Side-chain swaps in a nanobody designed against TonB

The target is the energy transducer TonB from Mucilaginibacter.

Target sequence: MKYLLIIICAFTYTSAKAQTDTLTAADTAVYIAVQQPVEFPGGPEKLKTTVAKMVRYPADAREKRIQGKVIVSFIVEKDGKLTHLKILQHLSDDTDAEALRVVGNLPKWKPGVQSGKVIRQEWTVAVPFYLGEFKMF

Starting nanobody, numbered sequentially along the chain: EVQLVESGGGLVQPGGSLRLSCAASGGDSSLIVVGWFRQAPGKEREFVAAIRTRLGSTAYADSVKGRFTISADNSKNTAYLQMNSLKPEDTAVYYCAKQSFGGGLDWGQGTLVTVSS

Predicted complex (target, then binder):
């Protein structure tokens, strides 16, 4: 177990959980080059429709006409569960909380595979908040 | 539909330098995790470098550490690969790839780098 995580850094405190739960830039780079990266069941278009059905536009954000994307990162575990959810691109407190709820309730993803072995892999999704009349320039 | 377009390839002498660019446009063009790969004739595609654009952390293949530098400009949805001290063994088609939000990778078409006298 110890060797899927941070190998190079000296830790002042090392617990198996902390090392197990952390992915380095090198791990991310290796997993970009994998034979089979993670995938939402049904692919990117299914993810978009699933997220759209799950999102509930927060009332305060709607009243203030806050629009944009919240970008959420997470780890796809070897069993396909999503863990370690983190906001990478904020929009507002209410939309950020809604994005975390939506991503946290997604079904299991297909995990990545490297050299015939299932791996843990960091990934991101966007959760859009648009009022329908928004137009791009 | 997102498009990744590489540029900056060409012919350069050993010891020379090149700067590759990867510009994303269309659909989901945000570069959150993006990397460079290369494929020499008759060889498998290999990892070169990657960056987490929001965190700034980077990773490199051992064969290019200290010579290549990956960077990104989030405002332009563009990643860069500065290649210094080029060697003949760096000759390859260089590809850009980014993580797609629903999984999988989006790939560019590649740019040829030739290091030769």
């Amino acid at each position: 177990m110890k060797y899927l995580l941070i190998i190079i850094c000296a830790f002042t405190y090392t617990s198996a959980k902390a090392q197990t739960d952390t992915l380095t830039a090198a791990d991310t780079a290796v997993y970009i080059a994998v034979q089979q990266p993670v995938e939402f069941p049904g692919g990117p278009e299914k993810l978009k429709t699933t997220v759209a059905k799950m999102v509930r536009y927060p009332a305060d954000a709607r009243e203030k006409r806050i629009q944009g994307k919240v970008i959420v990162s997470f780890i796809v575990e070897k069993d396909g569960k999503l863990t370690h959810l983190k906001i990478l691109q904020h929009l507002s407190d209410d939309t950020d909380a809604e994005a975390l709820r939506v991503v946290g309730n997604l079904p299991k993803w297909k995990p990545g595979v490297q050299s015939g072995k299932v791996i843990r892999q960091e990934w991101t999704v966007a959760v859009p908040f648009y009022l329908g009349e928004f137009k791009m320039f | 539909e997102v498009q990744l377009v590489e540029s900056g390839g060409g012919l350069v002498q050993p010891g020379g330098s090149l700067r590759l660019s990867c510009a994303a446009s269309g659909g989901d063009s945000s570069l959150i995790v993006v990397g460079w790969f290369r494929q020499a004739p008759g060889k498998e595609r290999e990892f070169v470098a990657a960056i987490r654009t929001r965190l700034g952390s980077t990773a490199y293949a051992d064969s290019v550490k200290g010579r290549f530098t990956i960077s990104a400009d989030n405002s332009k949805n563009t990643a860069y690969l500065q290649m210094n001290s080029l060697k003949p063994e760096d000759t390859a088609v260089y590809y850009c790839a980014k993580q797609s939000f629903g999984g999988g990778l989006d790939w560019g078409q590649g740019t040829l780098v030739t290091v030769s006298s």

Every structure and outcome here is a computed prediction, not a laboratory measurement.

1. Would Ile32→Leu in CDR1 leave the nanobody binding TonB any differently from the starting design, our first reference? Prediction: yes, far more weakly. Nanobody Ile32 rests against the target's strand residues Ile71 and Thr124, whereas leucine yields no reliable placement of the binder. Both side chains are hydrophobic and equal in size, so their branching probably matters.

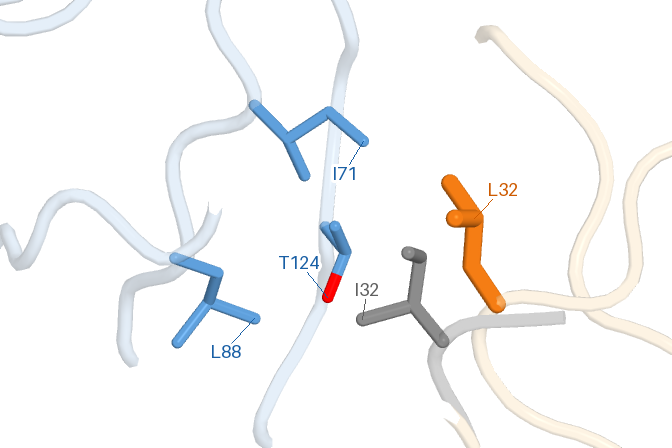
Ile32→Leu, with the old side chain gray, the new one orange, and target Ile71, Leu88 and Thr124 blue. Each close-up shows one of several predicted models, with close polar atoms joined by dashes; the text goes by what most predictions agree on, which may be fewer bonds.

2. Is the CDR3 variant with Gln99→Tyr and Leu105→Tyr a weaker or stronger partner? Prediction: weaker, it appears. Tyr99 keeps glutamine's contacts with the target's Glu122 backbone and Trp123, adding a hydrogen bond to target Ile32's backbone. Position 105 leaves that isoleucine for target Val34, Pro37 and Trp123. The binder shifts, but these contacts do not explain the loss.

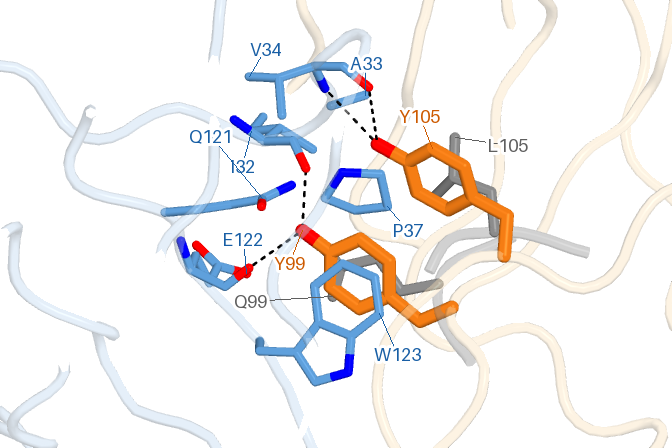
Gln99→Tyr and Leu105→Tyr with target Ile32, Val34, Pro37, Glu122 and Trp123.

3. Relative to the reference, would Arg52→Thr in CDR2 raise or lower binding? Prediction: lower it sharply, most likely. Arginine forms a salt bridge with target Glu122 and a hydrogen bond to target Leu23's backbone. Short, neutral threonine presumably replaces neither, and no dependable complex emerges.

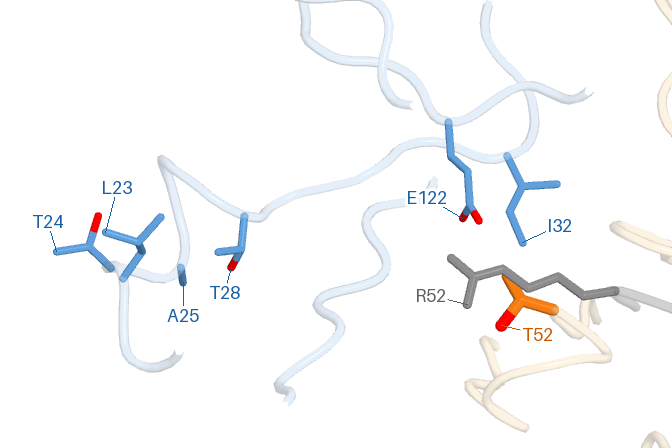
Arg52→Thr with target Leu23, Ile32 and Glu122.

4. Would Arg54→Leu in CDR2, together with Leu105→Tyr, count as affinity maturation? Prediction: yes, modelled affinity rises. Position 54 trades a hydrogen bond to target Gln89 for hydrophobic contact with neighboring Leu88. Where leucine met target Ile32, Tyr105 lies against target Pro37 and Trp123 and hydrogen-bonds to Val34's backbone, a plausible fit for a ring with a polar tip. Neither swap can be credited alone, and both enter the new reference.

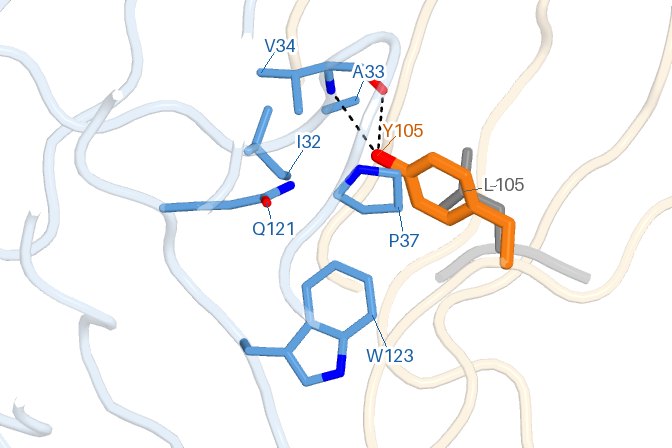
Leu105→Tyr with target Val34, Pro37 and Trp123.

5. Where does the Leu54→Lys variant stand in binding TonB? Prediction: behind the reference. Lysine only grazes target Gln89, and both position 54 and nanobody Leu55 lose their hold on target Leu88. This patch seems to prefer a nonpolar partner to a charged one.

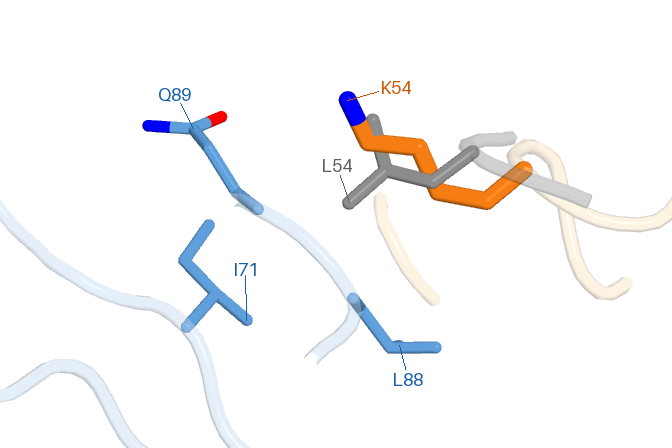
Leu54→Lys with target Ile71, Leu88 and Gln89.

6. What is the binding outcome of Ala59→Phe in CDR2 plus Gly103→Val in CDR3? Prediction: a large reduction. Both original residues merely skim the target. Phe59 now presses against target Ile32, and Val103 against target Gly43 and Pro44, but the nanobody moves and its Ser100 loses a backbone hydrogen bond to target Trp123. Added bulk at either site may displace it.

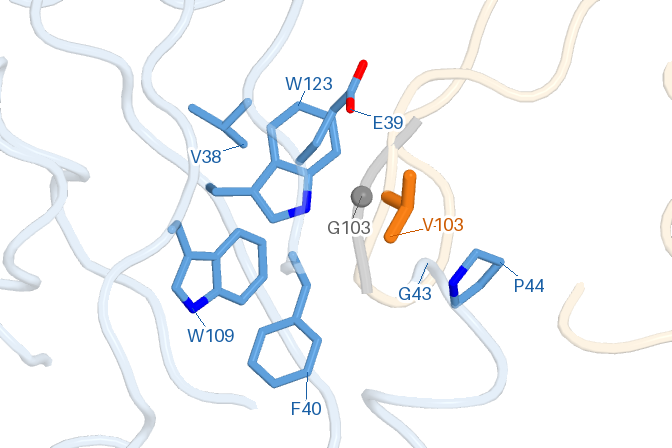
Gly103→Val with target Phe40, Gly43, Pro44 and Trp123.

7. Would Arg52→Lys with Ser100→Pro in CDR3 leave the nanobody binding any differently? Prediction: yes, far more weakly. Lysine keeps the salt bridge to target Glu122 but lacks arginine's close fit against that residue and target Ile32. Pro100 retains the backbone bond to target Trp123, while nanobody Gln99 loses its hydrogen bonds to target Glu122 and Thr124. Lost packing or proline's rigidity could be responsible.

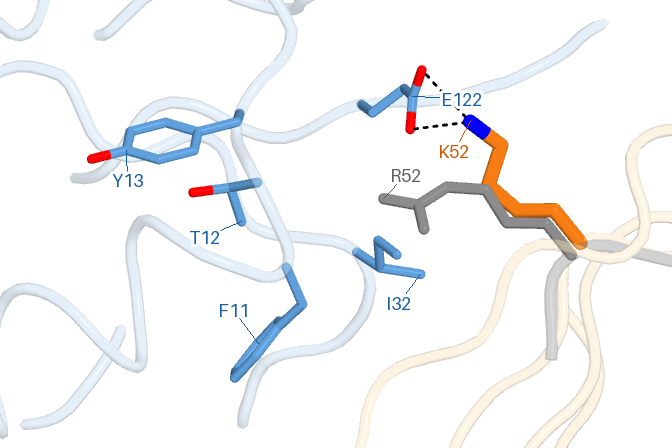
Arg52→Lys with target Ile32 and Glu122.

8. Is the variant with Arg52→Met and, in CDR3, Gly102→Phe a weaker or stronger partner? Prediction: weaker, it appears. Methionine still touches target Ile32 and Glu122 but cannot form the salt bridge. Phe102 exchanges glycine's backbone hydrogen bond with target Phe40 for contact with the target helix at Pro44, Leu47 and Lys48, and the binder repositions. Either lost bond could matter.

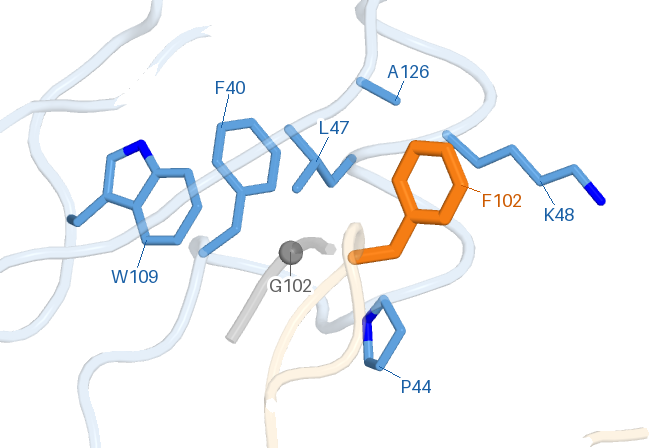
Gly102→Phe with target Phe40, Pro44, Leu47 and Lys48.

9. Would Leu55→Tyr in CDR2 with Gly102→Tyr be expected to raise or lower binding? Prediction: lower it greatly, most likely. Tyr55 only brushes target Lys86 and Leu88, where leucine sat against Leu88. Tyr102 reaches target Pro44 and Lys48 but forfeits the Phe40 bond. The binder shifts and loses contacts with target Thr124, suggesting that at least one ring fits poorly.

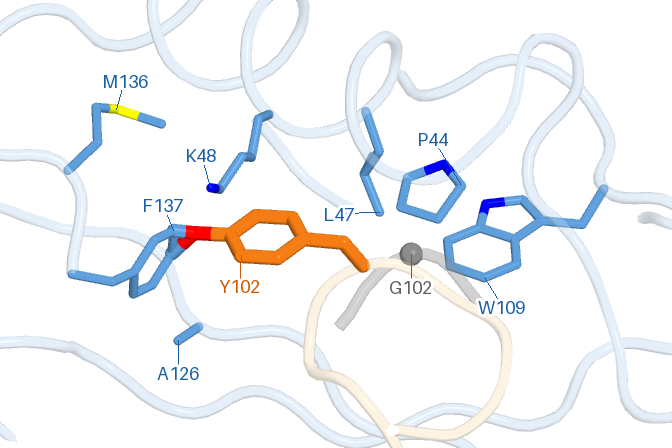
Gly102→Tyr with target Pro44, Leu47 and Lys48.

10. Would Gly102→Leu alone be an affinity-maturing swap? Prediction: no, it erodes affinity. Leucine meets target Pro44, Lys48 and Phe137, yet the binder moves, losing the backbone bonds from its positions 102 and 104 to target Phe40 and Val38. Glycine probably lets CDR3 lie close enough to pair with this target loop.

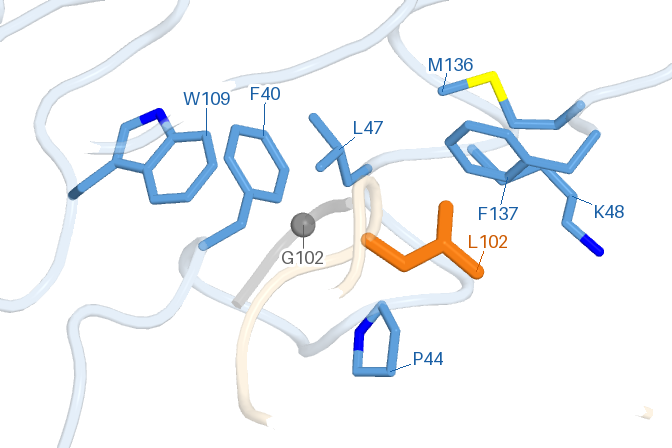
Gly102→Leu with target Phe40, Pro44, Lys48 and Phe137.

11. Where does Ser100→Gly stand in binding TonB? Prediction: ahead of the reference. The backbone bond to target Trp123 survives. Nanobody Phe101 leaves target Ala126 and gains the helix residues Leu47 and Lys48, while nanobody Ile32 regains target Ile71. Glycine's flexibility may help the neighboring ring settle, and the swap joins the reference.

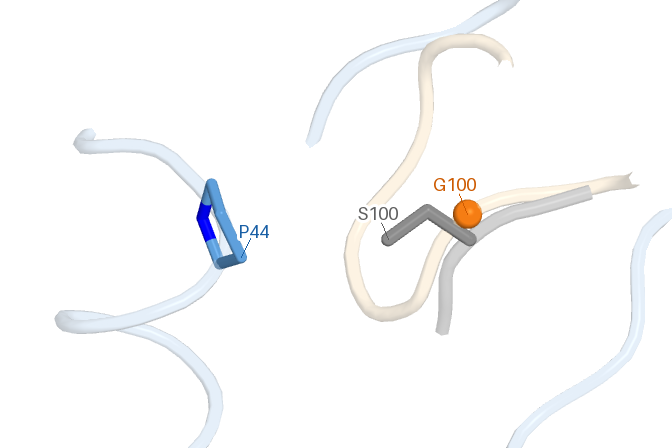
Ser100→Gly with target Pro44.

12. What is the binding outcome of Gln99→Tyr with Gly104→Leu in CDR3? Prediction: an improvement. Tyr99 replaces hydrogen bonds to target Thr124 with packing along the Glu122–Thr124 strand, keeps the Glu122 backbone bond and adds one to target Ile32. Leu104 preserves the backbone pairing with target Val38 and adds contact with Glu39. Both are carried forward. Tyr99 also features in trial 2's losing pair, so either its value depends on context or Leu104 supplies the gain.

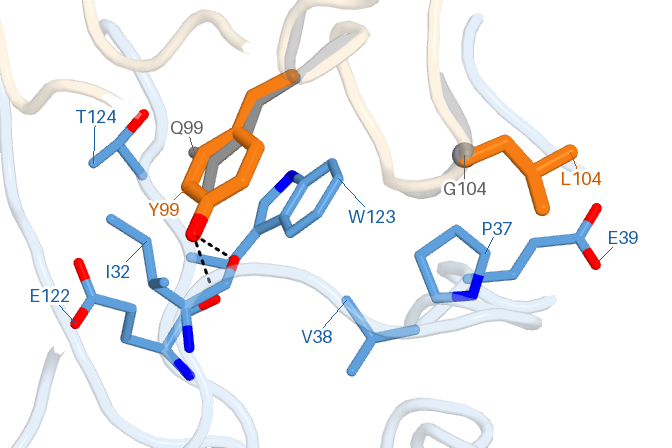
Gln99→Tyr and Gly104→Leu with target Ile32, Val38, Glu39, Glu122, Trp123 and Thr124.

13. Would Leu54→Phe leave the nanobody binding any differently from this reference? Prediction: yes, more weakly. Phenylalanine keeps the contact with target Leu88 and adds Gln89, so the contacts offer no clear explanation. Leucine's smaller shape may simply fit better.

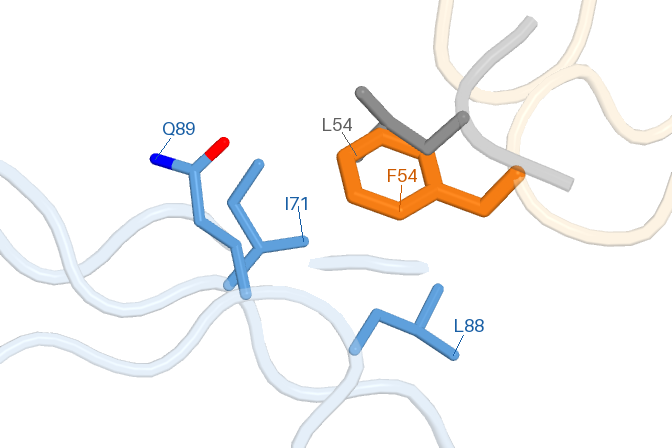
Leu54→Phe with target Ile71, Leu88 and Gln89.

14. Is the CDR3 variant with Phe101→Glu and Gly102→Val a weaker or stronger partner? Prediction: much weaker, it appears. Phe101 nestles among target Pro44, Leu47, Lys48 and Phe137, whereas glutamate makes only glancing contacts. Val102 touches target Pro44 but loses the Phe40 bond, and the binder shifts. A charge on a largely nonpolar patch and the loss of glycine may both contribute.

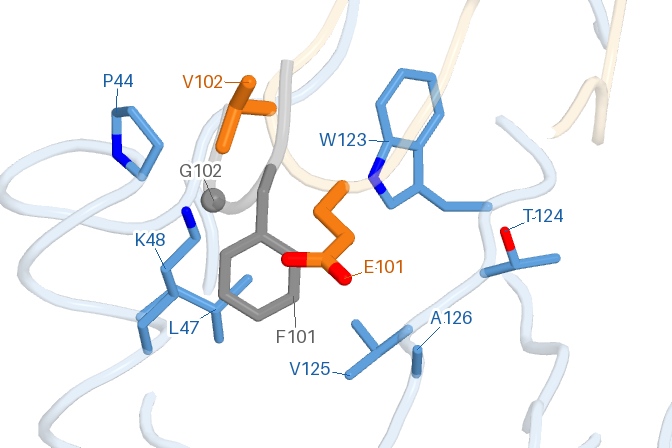
Phe101→Glu and Gly102→Val with target Pro44, Leu47, Lys48 and Thr124.

15. Would Arg52→Ile with Tyr105→His raise or lower binding? Prediction: lower it steeply, most likely. In the reference, Arg52 pairs with target Glu122, while Tyr105 lies against target Pro37 and Trp123 and hydrogen-bonds to Val34 and Gln121. The variant cannot be placed with confidence. Losing arginine might suffice, as in trial 3, so histidine's share is unknown.

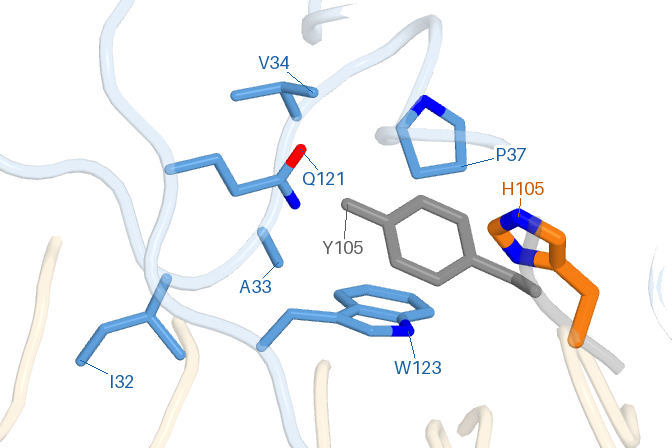
Tyr105→His with target Val34, Pro37, Gln121 and Trp123.

16. Would Val33→Phe in CDR1 mature affinity? Prediction: no, it erodes affinity severely. The ring keeps valine's contact with target Ile32 and extends to target Ala33. However, nanobody Ala50 loses target Ile32, and Tyr99 no longer rests against target Glu122, suggesting that the larger side chain crowds its neighbors.

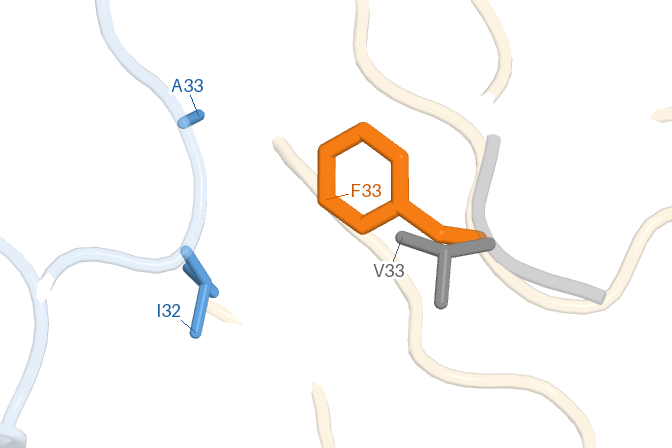
Val33→Phe with target Ile32 and Ala33.

The best design is the reference from trial 12, carrying Arg54→Leu, Gln99→Tyr, Ser100→Gly, Gly104→Leu and Leu105→Tyr. It is predicted to bind far better than the starting nanobody, with a confidently modelled interface.

Final sequence: EVQLVESGGGLVQPGGSLRLSCAASGGDSSLIVVGWFRQAPGKEREFVAAIRTLLGSTAYADSVKGRFTISADNSKNTAYLQMNSLKPEDTAVYYCAKYGFGGLYDWGQGTLVTVSS

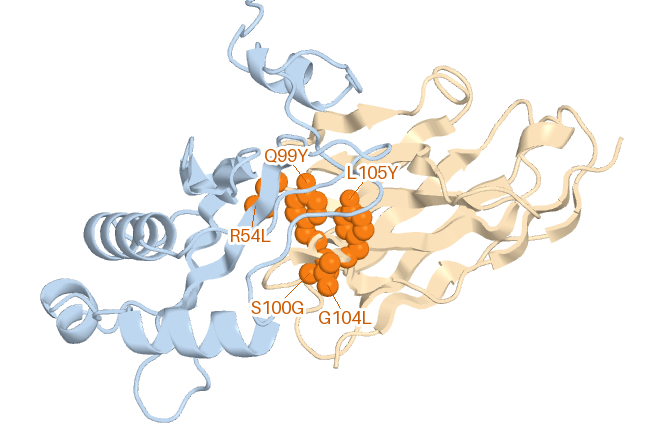
The final complex, with TonB pale blue, the nanobody pale orange, and side chains that differ from the start as orange spheres.

What, then, does TonB want from a binder? The predictions favor a CDR3 whose backbone hydrogen-bonds to target Val38, Phe40 and Trp123, with glycines at 100 and 102 flanking a Phe101 that lies against the target helix. They also favor Tyr99, Leu104 and Tyr105, which combine packing with hydrogen bonds, although none is tested alone. Elsewhere on the nanobody, they favor arginine at 52 for target Glu122, leucine at 54 for target Leu88, isoleucine at 32 for target Ile71 and Thr124, and a compact valine at 33 for target Ile32.

The predictions discourage replacing nanobody Arg52 or Gly102, and placing leucine at 32, phenylalanine at 33, or lysine or phenylalanine at 54. Extra contact is not enough, since larger side chains here often touch more of TonB while disturbing interactions already in place.